Side-chain swaps in a minibinder against a carboxymuconolactone decarboxylase-like protein

The target was a carboxymuconolactone decarboxylase-like domain-containing protein from the fungal family Nectriaceae. The site lay mainly on helices and loops near the N terminus of the chain shown, where hydrophobic side chains were interspersed with charged and polar ones.

Target sequence: MSQDQEFNETFKKGLAVRGEVLGEQYVTKAVESLQNEYWRPAQELITEYAWGTVWTRPGLDRKQRSLLTLAFLTAQKAYPELALHTKGALRNGLTEVEIREAILQSMIYLGVPVGIEAMRVTEKAIKEFQAENSAEASQAQSS

The binder had 64 residues and faced this site with two helices.

Starting binder sequence: PSLEELKKEERMYKRALRALKEVEDEGKESGNKDRARTVKAIMKNLRKILKKEQKQIAEAEAAS

All structures and outcomes described here were predicted by computer, and none was measured in the laboratory. Each mutant was compared with the parent sequence, meaning the best design up to that point. Swaps always refer to binder residues.

The first swap, E9N, replaced a helix 1 glutamate that rested against target Q35. Predicted affinity was essentially unchanged. The asparagine kept the contact and added a hydrogen bond to Q35, which apparently brought no net advantage in this setting, and the swap was not kept.

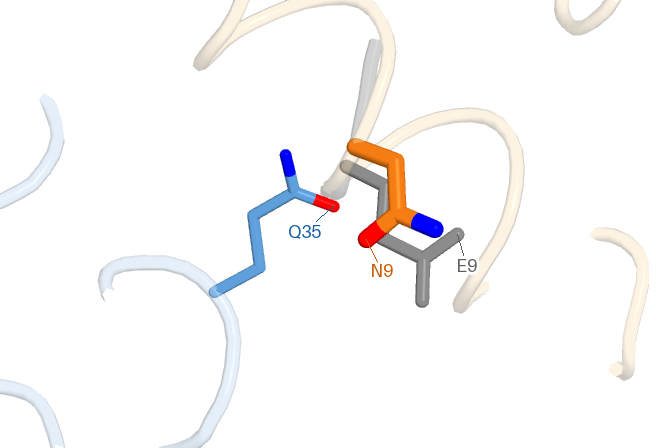
E9N beside target Q35, with the old side chain in gray, the new one in orange and target residues in blue. In every panel, a dashed line is a polar contact in that particular model; only those that persist from model to model count as bonds in the text.

R15F put an aromatic ring in place of a helix 1 arginine that lay against target F7 and hydrogen-bonded to the backbone of target Q5. Predicted affinity decreased sharply. The mutant could not be placed reliably on the target, so the cause was uncertain, but a rigid ring may have fitted poorly beside this loop.

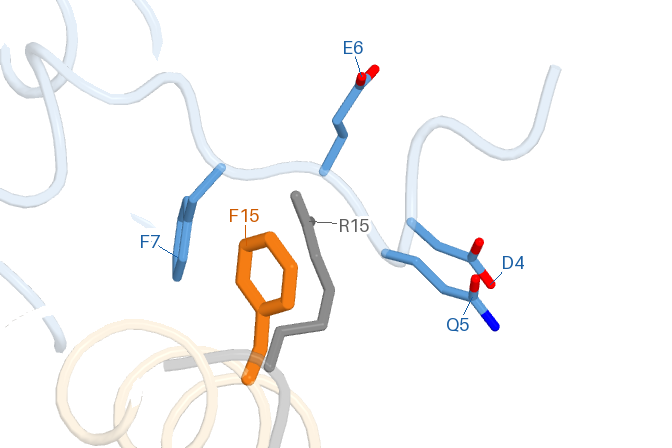
R15F with target D4, Q5, E6 and F7.

Binder Y13, also on helix 1, packed against target V31. Exchanging it for glutamine, Y13Q, decreased predicted affinity. No dependable binding geometry emerged; a flexible amide was probably a poor substitute for the broad ring that had covered the valine.

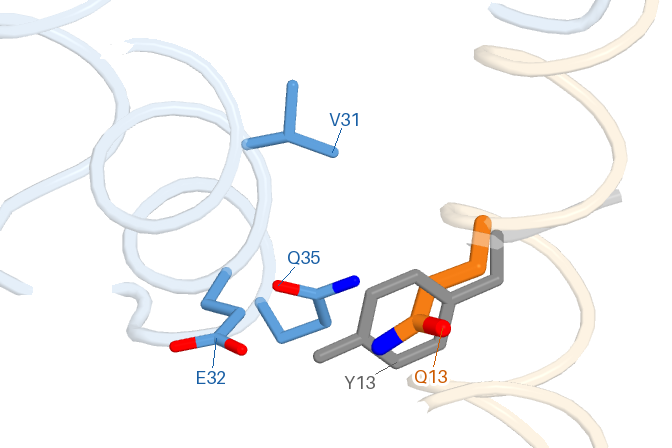
Y13Q with target V31, E32 and Q35.

Y13N offered the same target valine a shorter amide. Predicted affinity again decreased, and the arrangement of the complex was uncertain. Together, the two mutants suggested that hydrogen-bonding ability could not replace aromatic surface at this position.

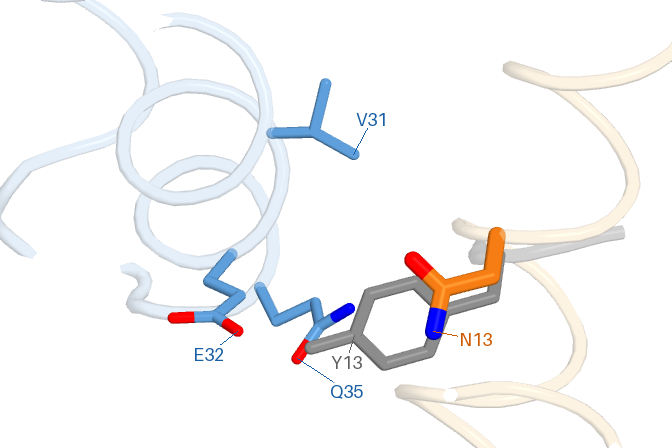
Y13N with target V31, E32 and Q35.

R15N shortened the side chain that met target F7 and the Q5 backbone. This left predicted affinity about level. Asparagine only grazed target Q3, D4, Q5 and F7, so the arginine's contacts seemed dispensable, and the penalty for R15F more likely came from the added ring. The parent sequence retained arginine.

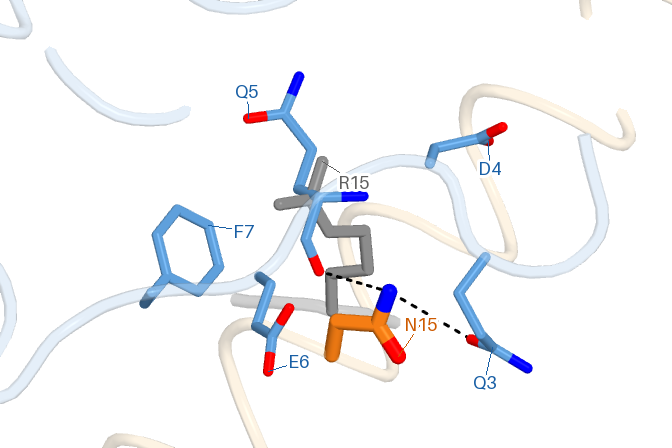
R15N alongside target residues Q3 through F7.

V23L enlarged a helix 1 residue in contact with target K12. The result was a decrease in predicted affinity. There was no trustworthy model of the complex, but because both side chains are hydrophobic, size or shape was the likely difficulty.

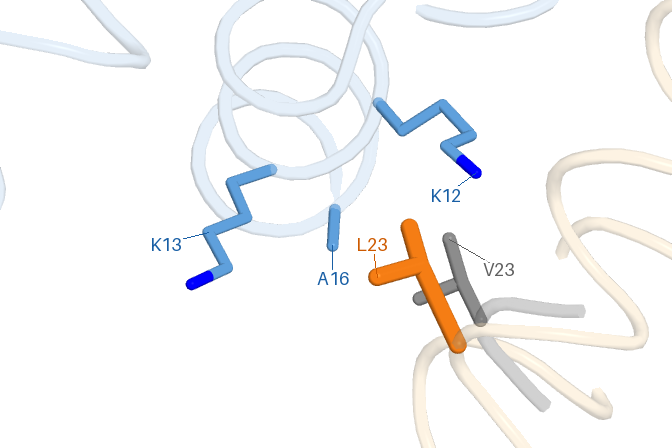
V23L with target K12, K13 and A16.

R18H altered a helix 1 position that had no consistent contact with the target. Predicted affinity stayed much the same, and the swap was set aside. Histidine found no regular partner either, as expected for a position outside the interface.

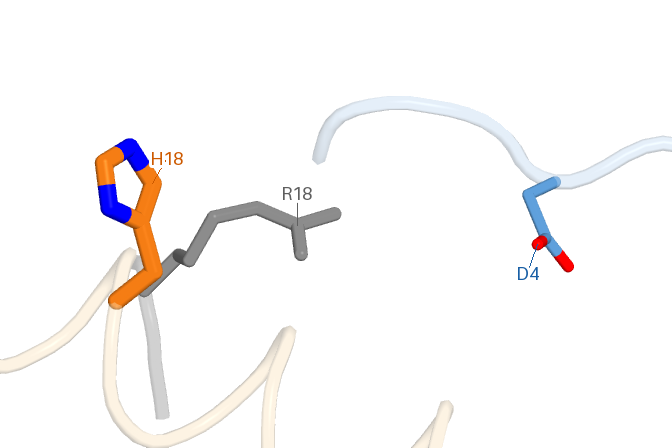
R18H with target D4.

A16L replaced a helix 1 alanine whose methyl group touched target V31. Predicted affinity increased, and this mutant became the parent sequence. Leucine reached target F7 and L15 as well as V31, probably filling a hydrophobic space that alanine had left open. That gain apparently outweighed the contacts lost between binder M12, L20 and L46 and target L34, L15 and T28, respectively.

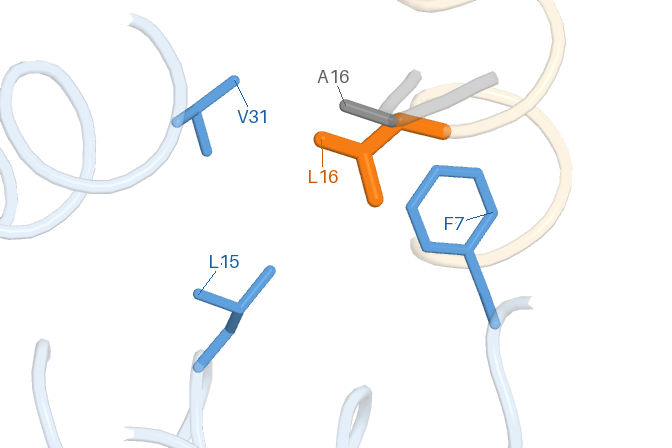
A16L with target F7, L15 and V31.

R15Q/V39M/N45Y changed both helices. Binder R15 had leaned on target F7; on helix 2, V39 had met target A16, and N45 had brushed target E24, Q25 and T28. A large decrease in predicted affinity followed, with no reliable placement of the binder. Crowding by methionine or tyrosine was plausible, especially as position 15 had tolerated an amide earlier, but the three effects could not be separated.

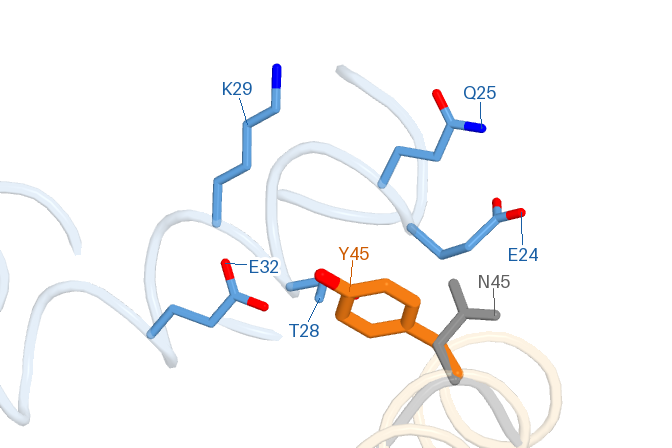
N45Y, with the mutant laid onto the parent's pose, near target E24, Q25, T28, K29 and E32.

E9N was then made in the parent sequence carrying A16L, where the glutamate still lay against target Q35. This time predicted affinity increased, and the swap was carried forward. Asparagine remained against Q35, while binder M12 regained its contact with target L34. Recovery of packing lost with A16L might explain why the same swap had been neutral before.

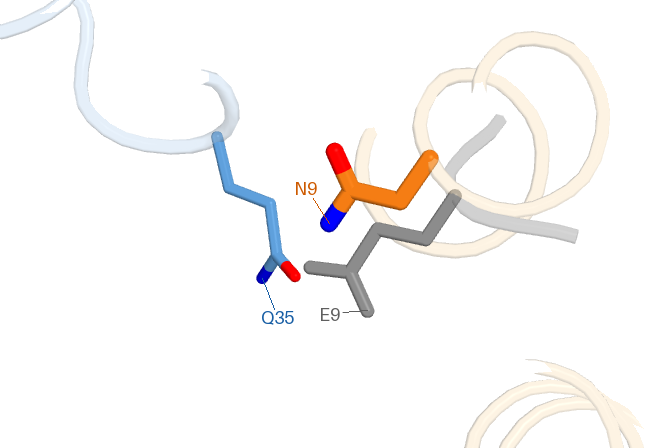
E9N in the A16L background, with target Q35.

K8R/E22G/I42Y involved two salt bridges from helix 1, binder K8 to target E37 and binder E22 to target K12, although E22 also sat near the like-charged target E9. On helix 2, I42 packed against target E24 and V27. Predicted affinity decreased steeply, and no convincing complex was obtained. A lost salt bridge, a helix loosened by glycine or an oversized tyrosine could each have contributed.

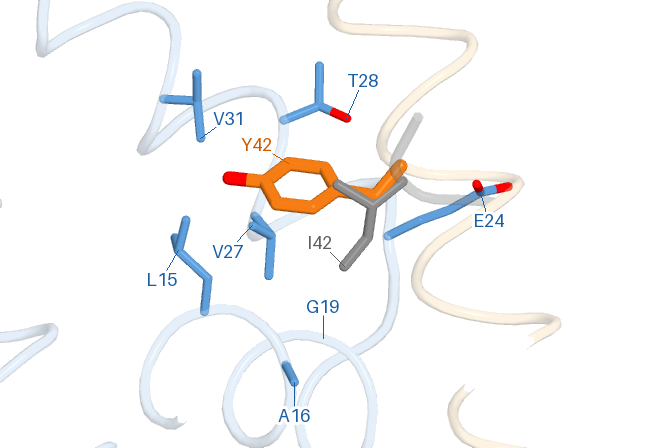
I42Y with target L15, A16, G19, E24, V27, T28 and V31.

E53V removed a helix 2 glutamate that only skimmed target Q35. The mutant showed increased predicted affinity and became the parent sequence. Valine made no persistent contact with the target, so direct packing did not explain the result. Removing a negative charge may have helped against a site rich in glutamates.

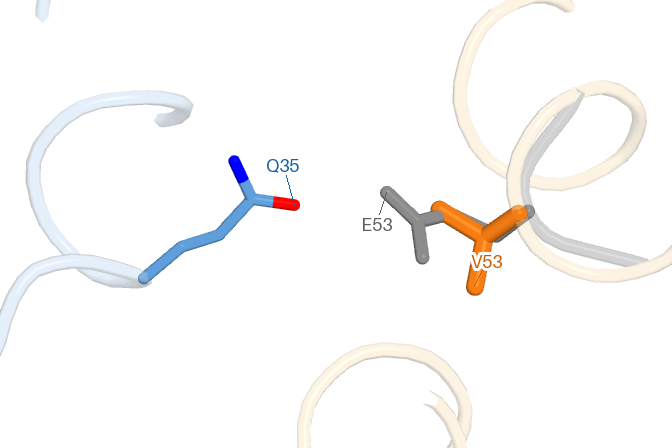
E53V with target Q35.

S30E introduced a charge at a helix 1 serine with no steady partner on the target. There was no appreciable change in predicted affinity. The glutamate also stayed clear of the interface, which probably accounted for the indifference, and serine was retained.

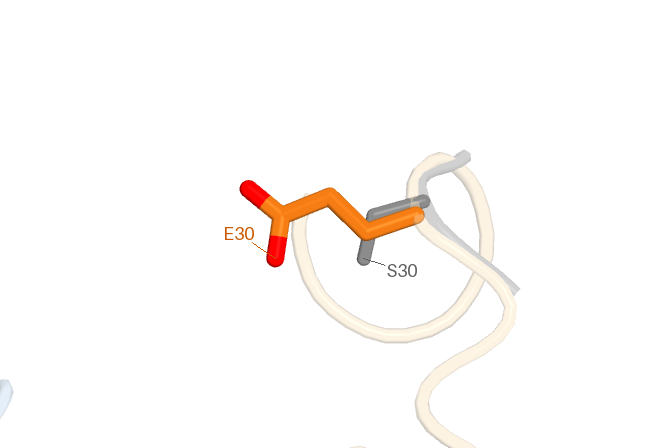
S30E, with no target residue near enough to be drawn.

T38F replaced a helix 2 threonine nestled against target G19 and E20. Predicted affinity decreased greatly, and the binder had no well-defined position. Glycine lets a neighboring helix approach closely, so there was probably too little room for a phenyl ring.

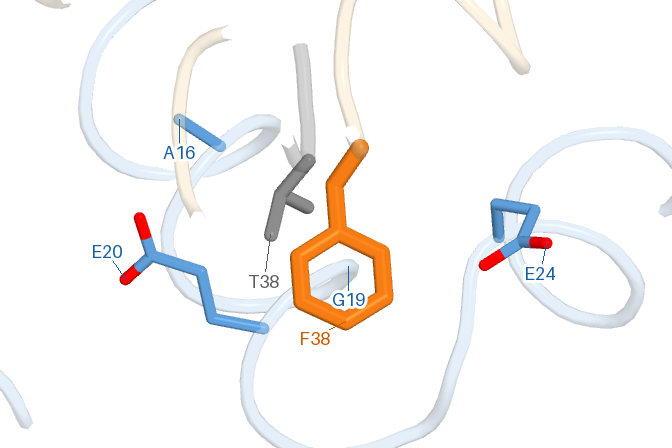
T38F with target A16, G19, E20 and E24.

I42V trimmed one carbon from the isoleucine lying against target E24 and V27. This decreased predicted affinity. Valine touched the same residues, while binder M12 gained contact with target F7 and binder Y13 formed a hydrogen bond to the backbone of target V31. These contacts did not account for the decrease, though valine may have filled the space less completely.

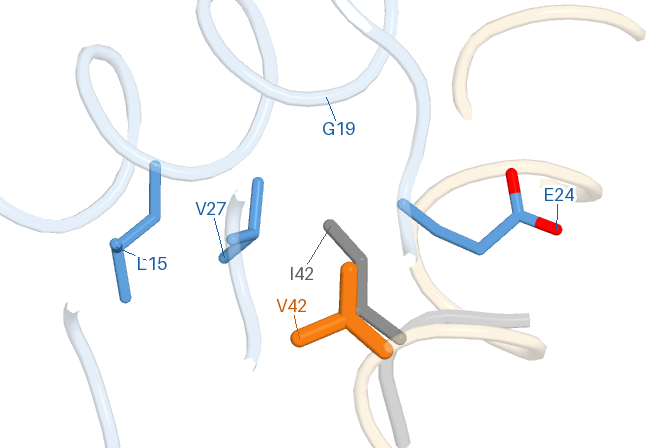
I42V with target L15, G19, E24 and V27.

Y13F/D34Q/V53L combined three swaps. In the parent sequence, Y13 packed against target V31 and Q35 and hydrogen-bonded to the latter; on helix 2, D34 scarcely reached target E20, and V53 had no regular partner. Predicted affinity increased, and all three swaps were kept. Phenylalanine preserved the packing without the hydrogen bond, glutamine settled against E20, and leucine lightly touched Q35. Binder M12 and L20 picked up target F7 and L15, respectively, while binder L16 and L46 lost contact with target V31. Keeping the ring while shedding another negative charge may have suited the site, but no single swap could be credited.

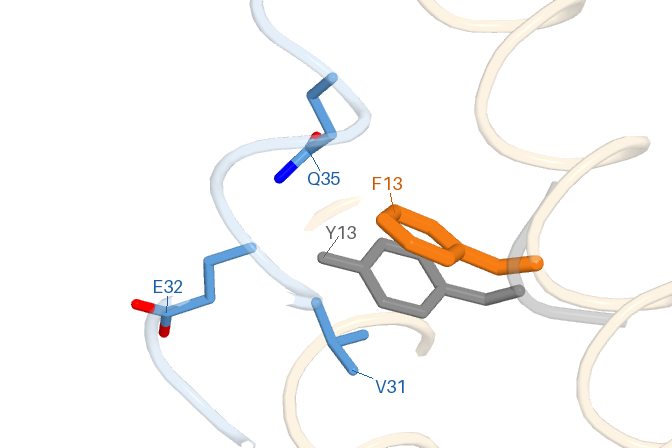
Y13F with target V31, E32 and Q35.

The best design overall was therefore E9N/Y13F/A16L/D34Q/E53L. Its predicted affinity was far above that of the starting binder, and its interface was modelled with confidence.

Final binder sequence: PSLEELKKNERMFKRLLRALKEVEDEGKESGNKQRARTVKAIMKNLRKILKKLQKQIAEAEAAS

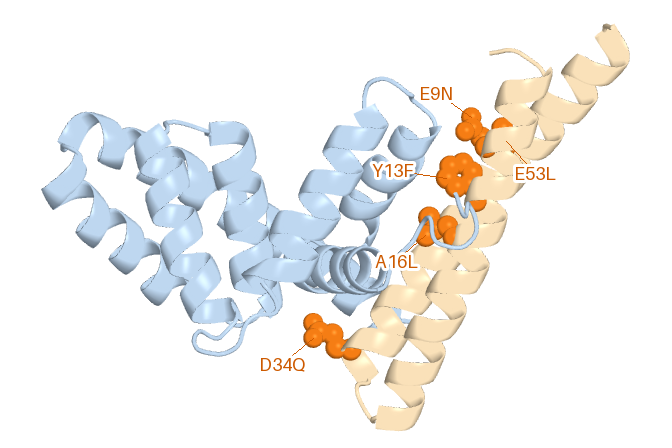
The final complex, with the target in pale blue, the binder in pale orange and side chains that differ from the start as orange spheres.

Taken together, the predictions favored a hydrophobic face on helix 1, with binder M12, F13, L16 and L20 covering target F7, L15, V31 and L34. Position 13 did better with an aromatic ring than an amide, position 16 with leucine than alanine, and position 9 with asparagine once that leucine was present. Binder K8, E22 and R35 supplied modelled salt bridges to target E37, K12 and E20, although none was tested alone.

On helix 2, the predictions favored a compact residue at 38, isoleucine over valine at 42, and an uncharged side chain at 53 and perhaps 34. Binder positions 18 and 30 were indifferent to the swaps tried. The choices to avoid were phenylalanine at 15 or 38, leucine at 23 and loss of the ring at 13: extra bulk increased predicted affinity where the target appeared to offer hydrophobic space, and decreased it where the fit seemed already close.